Antibody recognition of muconolactone Delta-isomerase

The surface that this antibody Fv covered on muconolactone Delta-isomerase from Actinomycetes was made of helices rich in charged side chains, together with neighbouring loops and a short, nonpolar stretch of strand. All structures and binding effects described here were computed, not measured.

Target sequence: MEFLVRVDVSHVFELPAAERDDVIRREQERGRDLLARGVIKHFWTLVGKRANVGVWVAADAEELHDVLSDLPIWPWADIEVTPLITHFLVTEAK

Starting design: VH: QVQLQESGPGLVKPSQTLSLTCSFSGFSLSSAARGFGWIRQPSGKGLEWLAYIFRNGKTNYNPSLKSRLTISKDTSKNQVSLKITSVTAADTAVYFCAREYHSGLKYWGQGTLVTVSS VL: DIQMTQSTSSLSASVGDRVTITCRASQRVSDAFAWYQQKPGKAVKLLIYYTDKLQSGVPSRFSGSGSGTDYTLTISSLQQEDFATYFCQQDYNLVPTFGQGTKLEIK

Binder residues carry the prefix H: for the heavy chain or L: for the light chain, and target residues have no prefix. Numbering runs sequentially along each chain.

Variant 1. The replacement L:L94E in CDR-L3 made the modelled interaction weaker, and the starting design remained the current lead. Leucine had rested against A36 and R37, whereas the glutamate variant could not be placed reliably. Despite the nearby arginine, nonpolar packing probably suited this position better than a negative charge.

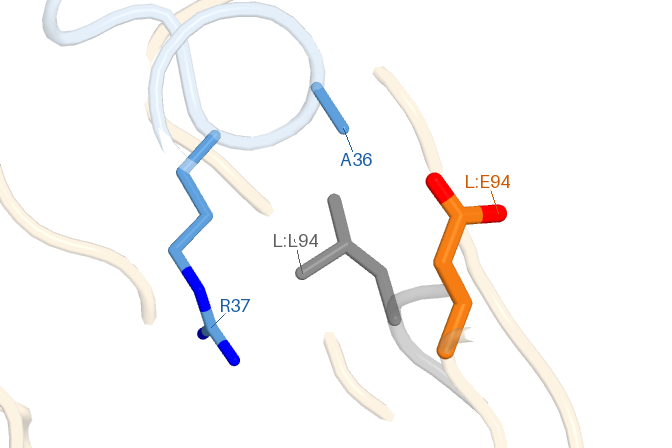
L:L94E near A36 and R37, with the old side chain in gray, the new one in orange and target residues in blue. In every panel, a dashed line is a polar contact in that particular model; the text follows the consensus of the predictions, so the two can differ.

Variant 2. With L:D31Q in CDR-L1, the modelled interaction was essentially unchanged, and the replacement was not kept. Aspartate had formed a salt bridge with R30. Glutamine instead hydrogen-bonded to E29, R30 and the backbone of R26, and lay against E29 and R30, while L:S30 also met E29. This neutral network may have made up for the lost charge pair.

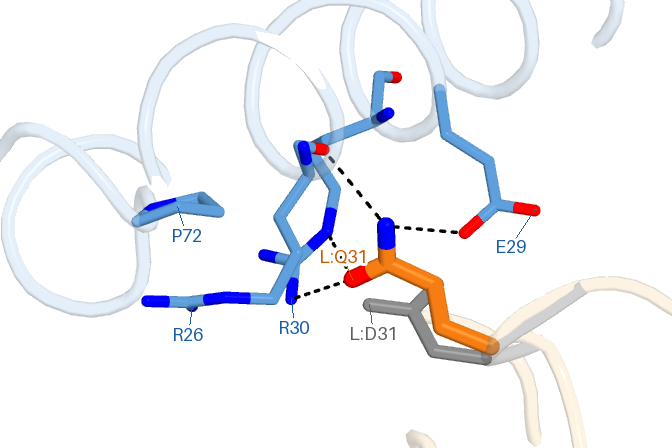
L:D31Q with R26, E29, R30 and P72.

Variant 3. Combining H:K58W in CDR-H2 with L:Y50D in CDR-L2 left the modelled interaction much weaker, and both were discarded. The lysine had only grazed A36, but the tyrosine had leaned on R30 and hydrogen-bonded to D33. No dependable arrangement emerged. Losing the ring and placing an acid near D33 were plausible costs, although the tryptophan could also have contributed.

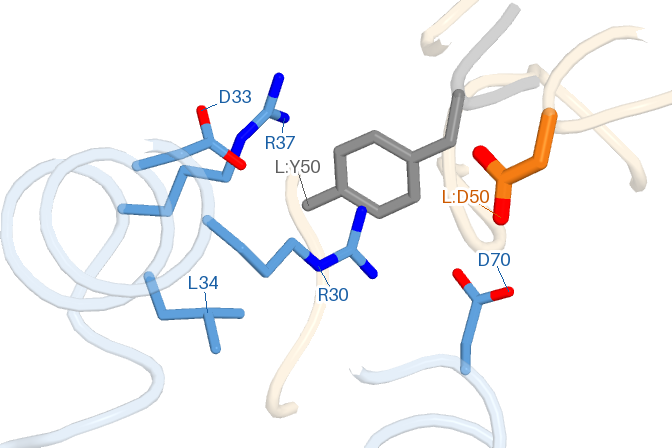
L:Y50D with R30, D33, L34, R37 and D70.

Variant 4. H:R55L, L:D31S, L:Y49F and L:Y50A together weakened the modelled interaction greatly and were dropped. In the current lead, H:R55 of CDR-H2 touched V57, L:D31 paired with R30, the framework residue L:Y49 hydrogen-bonded to D70, and L:Y50 engaged R30 and D33. The variant's placement was uncertain, perhaps because so many contacting groups disappeared at once.

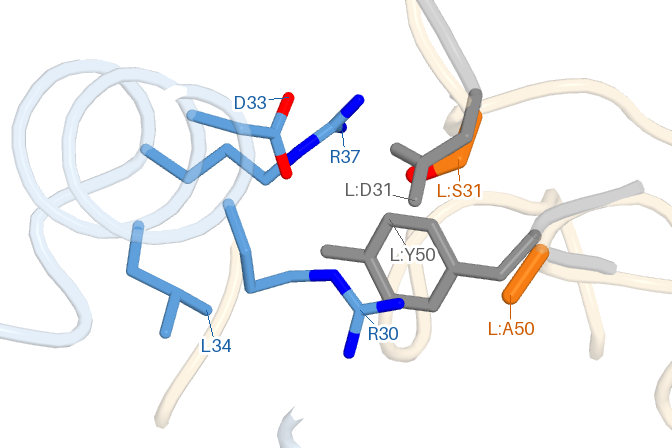
L:Y50A and L:D31S near R30, D33, L34 and R37, with the variant laid onto the earlier design's pose.

Variant 5. After H:H102R in CDR-H3, the modelled interaction was stronger, and this variant became the current lead. Histidine had lain against V67 and D70. Arginine formed salt bridges with D66 and D70 and hydrogen-bonded to the D66 backbone, suggesting that a long, positive side chain suited this acidic patch. Nearby, H:Y101 settled against D66, and L:Y50 and L:K53 against D70, although L:Y50 lost its hydrogen bond to D33.

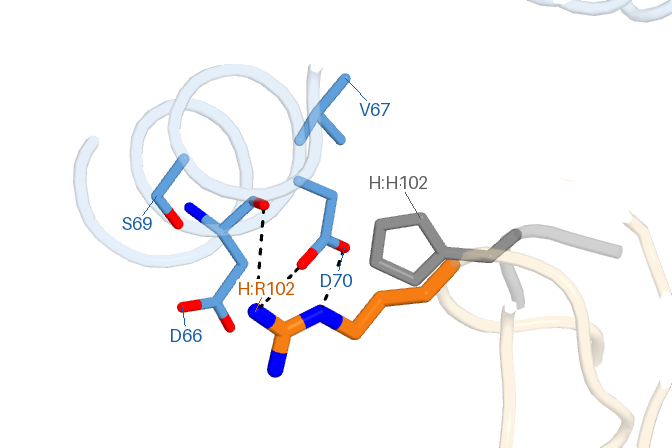
H:H102R with D66, V67, S69 and D70.

Variant 6. The set H:S31M, L:R28W, L:Y49A and L:Y50T gave a far weaker modelled interaction and was not retained. H:S31 and L:Y49 had only brushed A59 and D70, respectively, L:R28 had sat near the like-charged R25, and L:Y50 had contacted both R30 and D70. The new complex was poorly defined. Removing the tyrosine rings may have outweighed any relief of charge repulsion.

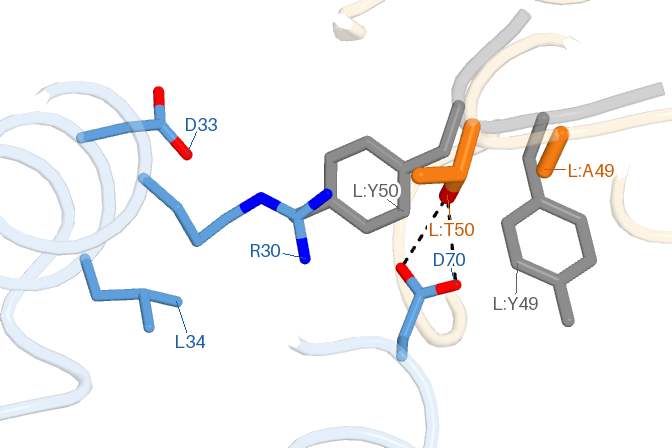
L:Y50T and L:Y49A with R30, D33, L34 and D70.

Variant 7. Pairing H:F54L in CDR-H2 with L:A32F in CDR-L1 made the modelled interaction much stronger, and both entered the current lead. Alanine had made no lasting contact, whereas the new phenyl ring spread across E29, R30 and D33. L:R28 gained packing with R25 and a salt bridge with E29, and L:S30 hydrogen-bonded to E29. The heavy chain gave up some contact: H:L54 only skimmed A36 and R37 where phenylalanine had pressed on R37, H:R99 lost its salt bridge with E63, and CDR-H3 lost packing at D66 and D70. Filling the space beside the helix was the likelier source of the gain, though neither replacement was tested alone.

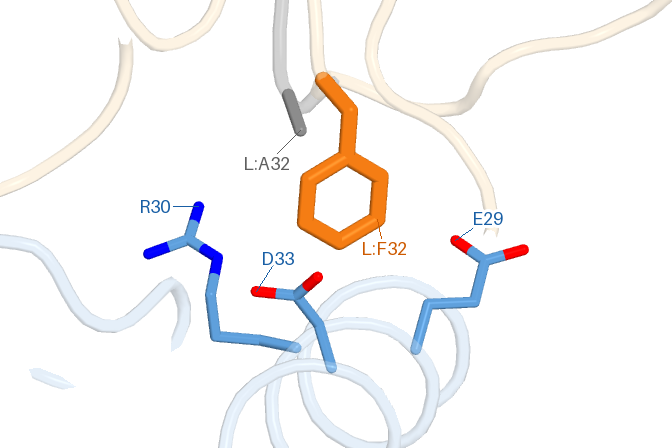
L:A32F with E29, R30 and D33.

Variant 8. H:F36G, H:E100V, H:R102N and L:T51I jointly strengthened the modelled interaction, and all were carried into the current lead. In CDR-H3, valine gave up glutamate's salt bridge with R37, and asparagine exchanged arginine's contacts with D66 and D70 for a hydrogen bond from its own backbone to R37. H:36 and L:51 had no persistent target contact before or after. The binder shifted, bringing H:R55 against G38 and H:Y101 against V39 and restoring the bridge from H:R99 to E63, while H:A33 left A58 and H:Y101 lost its hydrogen bond to D66. The benefit may have come from this reseating, but it could not be assigned to any one replacement.

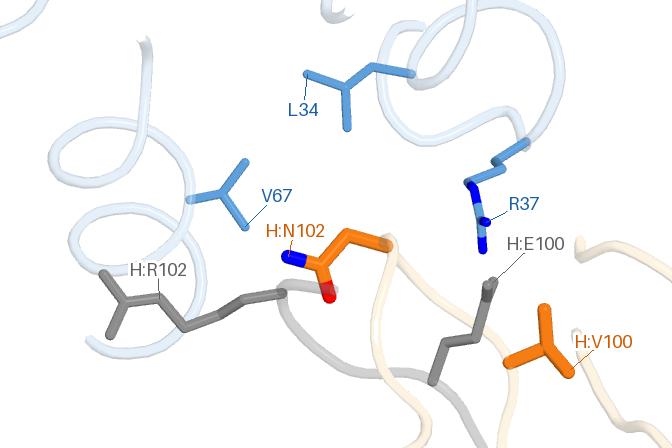
H:R102N and H:E100V near L34, R37 and V67, with the old binder laid onto the new pose.

Variant 9. L:F32Y in CDR-L1 produced a much weaker modelled interaction, so phenylalanine stayed. Tyrosine hydrogen-bonded to the backbone of E29 and R30 but kept the ring's former packing only at D33. L:R28 and L:S30 also lost their packing with R25 and E29, respectively. Accommodating the hydroxyl apparently disturbed a close fit that the new hydrogen bonds could not replace.

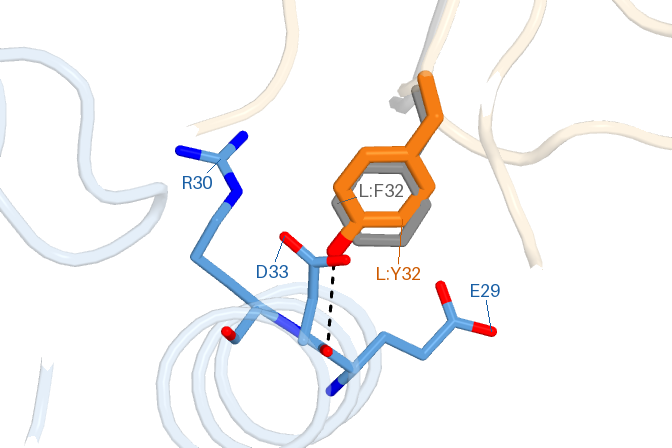
L:F32Y with E29, R30 and D33.

Variant 10. When L:L94G and L:P96A were introduced into CDR-L3, the modelled interaction became far weaker, and the current lead stood. Leucine had covered A36 and R37, while proline had made no sustained contact. The variant had no trustworthy placement. It lacked the leucine's packing surface, and both replacements may have made the loop more flexible.

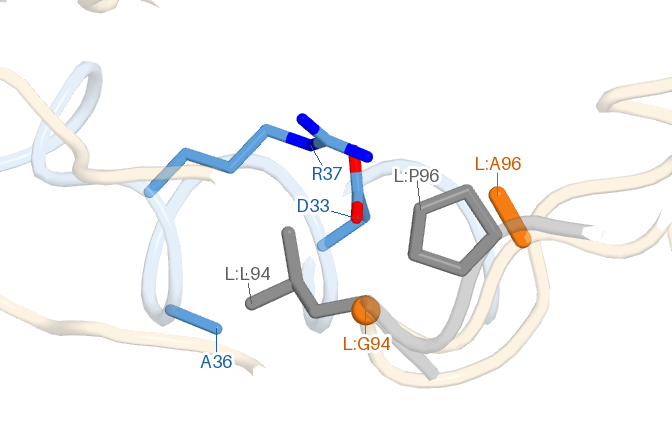
L:L94G and L:P96A with D33, A36 and R37.

Variant 11. With H:L29I, H:S103R, L:Y92A and L:L94N, the modelled interaction weakened sharply, and none was kept. H:L29 had rested on A59 and L:L94 on A36 and R37, while H:S103 lightly touched D33 and R37, and L:Y92 grazed E29. The new contacts could not be established. Losing L:L94 again, or crowding an arginine beside R37, could have been responsible.

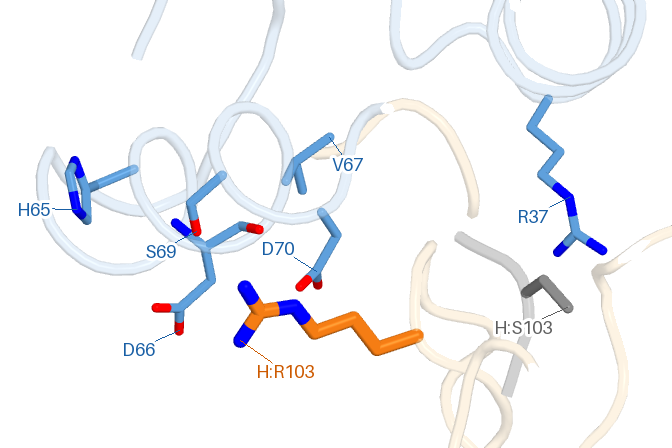
H:S103R near R37, H65, D66, V67, S69 and D70, with the variant laid onto the earlier design's pose.

Variant 12. H:S31T, H:V100E, L:D91S and L:L94G led to a much weaker modelled interaction and were set aside. H:E100 regained its salt bridge with R37, but serine at L:91 forfeited the aspartate's bridge to that residue, and glycine left A36 and R37 without the leucine's cover. The threonine made only glancing contacts. As the binder moved, H:A33 met V57, but H:R55 left G38, and H:Y101 lost V39 and its hydrogen bond to the V57 backbone. The restored charge pair seemed insufficient to offset these losses.

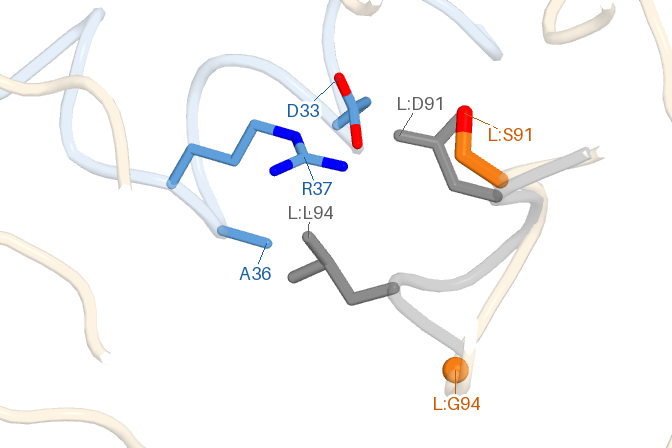
L:L94G and L:D91S with D33, A36 and R37.

Variant 13. On its own, L:D31N in CDR-L1 made the modelled interaction far weaker, and aspartate was retained. It now formed salt bridges with both R26 and R30, and its neutral counterpart gave no reliable binding geometry. Charge probably mattered, but neutral glutamine had been tolerated in variant 2. Glutamine's longer reach, or the absence of the R26 bridge in that earlier lead, might explain the difference.

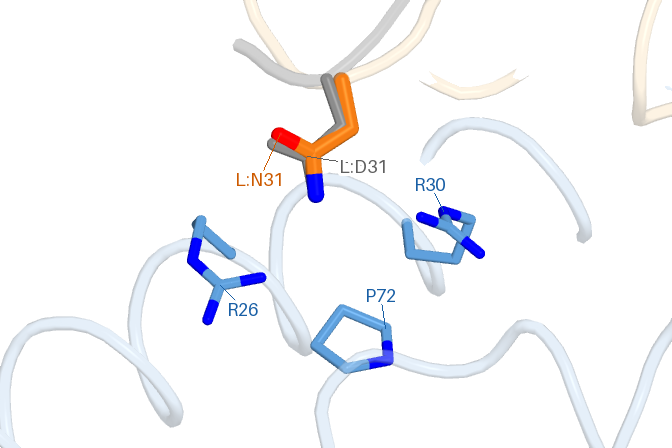
L:D31N near R26, R30 and P72, with the variant laid onto the earlier design's pose.

Variant 14. The pair H:Y101H and L:D31Y greatly weakened the modelled interaction and was rejected. H:Y101 of CDR-H3 had nestled among V39, V57, A58, E63 and V67 and hydrogen-bonded to the V57 backbone, while L:D31 had paired with R26 and R30. How the variant sat remained unclear. The smaller, more polar histidine may have filled the site poorly, but its effect was inseparable from the loss of the aspartate.

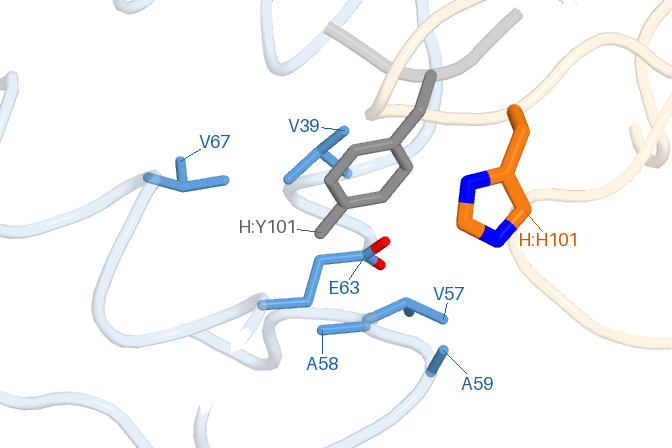
H:Y101H with V39, V57, A58, A59, E63 and V67.

Variant 15. L:S30G in CDR-L1 left the modelled interaction about the same, and the current lead was kept. Serine had touched and hydrogen-bonded to E29, which glycine scarcely reached, and L:R28 lost its packing with R25. These contacts apparently contributed little overall.

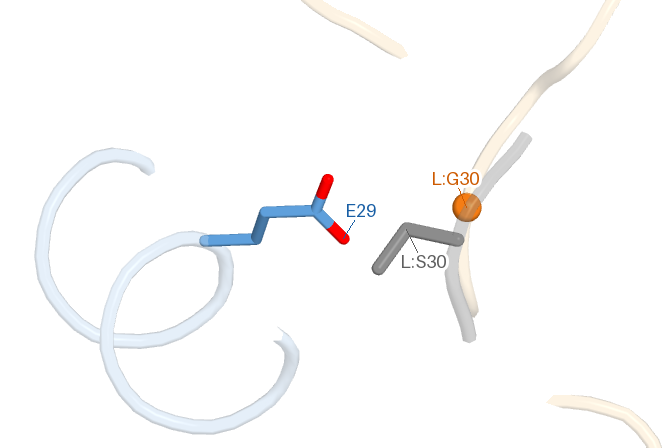
L:S30G with E29.

Variant 16. Together, H:L29I, H:R55V, H:N102H and L:D52S made no appreciable difference to the modelled interaction and were not adopted. H:V55 preserved arginine's packing with G38 and V57 and added a backbone-to-backbone hydrogen bond with R37. H:H102 kept the bond from its backbone to R37 and reached V67, while L:52 remained out of contact. H:N56 engaged A36 and G38, and L:K53 paired with D70. These gains may have been cancelled by lost packing of H:29 with A59, L:R28 with R25 and L:S30 with E29.

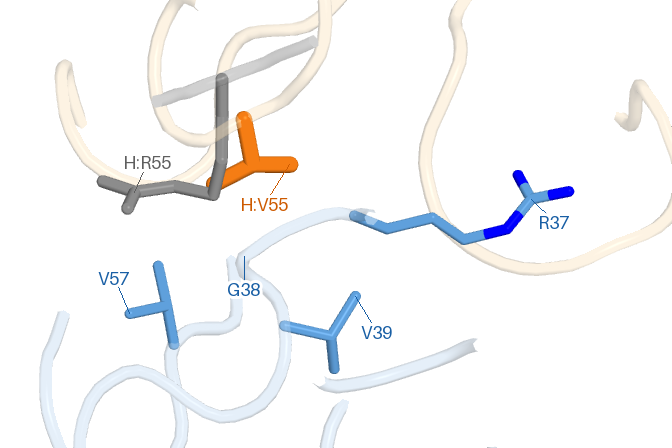
H:R55V with R37, G38, V39 and V57.

The best design overall was variant 8, which had a confidently predicted interface and a much stronger modelled interaction than the starting design. It differed from the start by H:F36G, H:F54L, H:E100V, H:H102N, L:A32F and L:T51I.

Final design: VH: QVQLQESGPGLVKPSQTLSLTCSFSGFSLSSAARGGGWIRQPSGKGLEWLAYILRNGKTNYNPSLKSRLTISKDTSKNQVSLKITSVTAADTAVYFCARVYNSGLKYWGQGTLVTVSS VL: DIQMTQSTSSLSASVGDRVTITCRASQRVSDFFAWYQQKPGKAVKLLIYYIDKLQSGVPSRFSGSGSGTDYTLTISSLQQEDFATYFCQQDYNLVPTFGQGTKLEIK

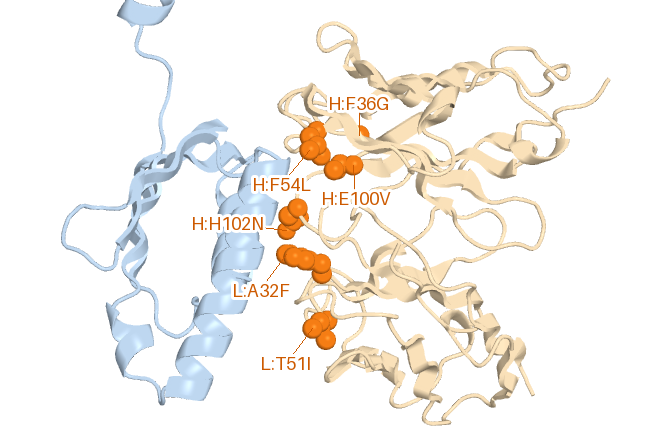
The whole final complex, with the target in pale blue, the binder in pale orange and side chains that differ from the start as orange spheres.

Along the target helix from R26 to R37, the predictions favored a mixture of acids and nonpolar surfaces: aspartate at L:31 facing R26 and R30, phenylalanine at L:32 across E29, R30 and D33, and leucine at L:94 over A36 and R37. Single replacements supported each of these choices. On the less direct evidence of combined replacements, they also favored tyrosine at H:101 among V39, V57 and V67, tyrosines at L:49 and L:50 beside D70, and aspartate at L:91 opposite R37.

There was more latitude at L:30, H:55 and H:102. At H:102, arginine had been preferred to histidine in the earlier pose, while designs with asparagine or histidine fared similarly after the shift. The changes to avoid, by these predictions, were a hydroxyl on the L:32 ring, asparagine at L:31, glycine or a polar side chain at L:94, and probably any small residue in place of L:Y50. Even on this highly charged surface, extra hydrogen bonds did not reliably make up for lost packing in the models.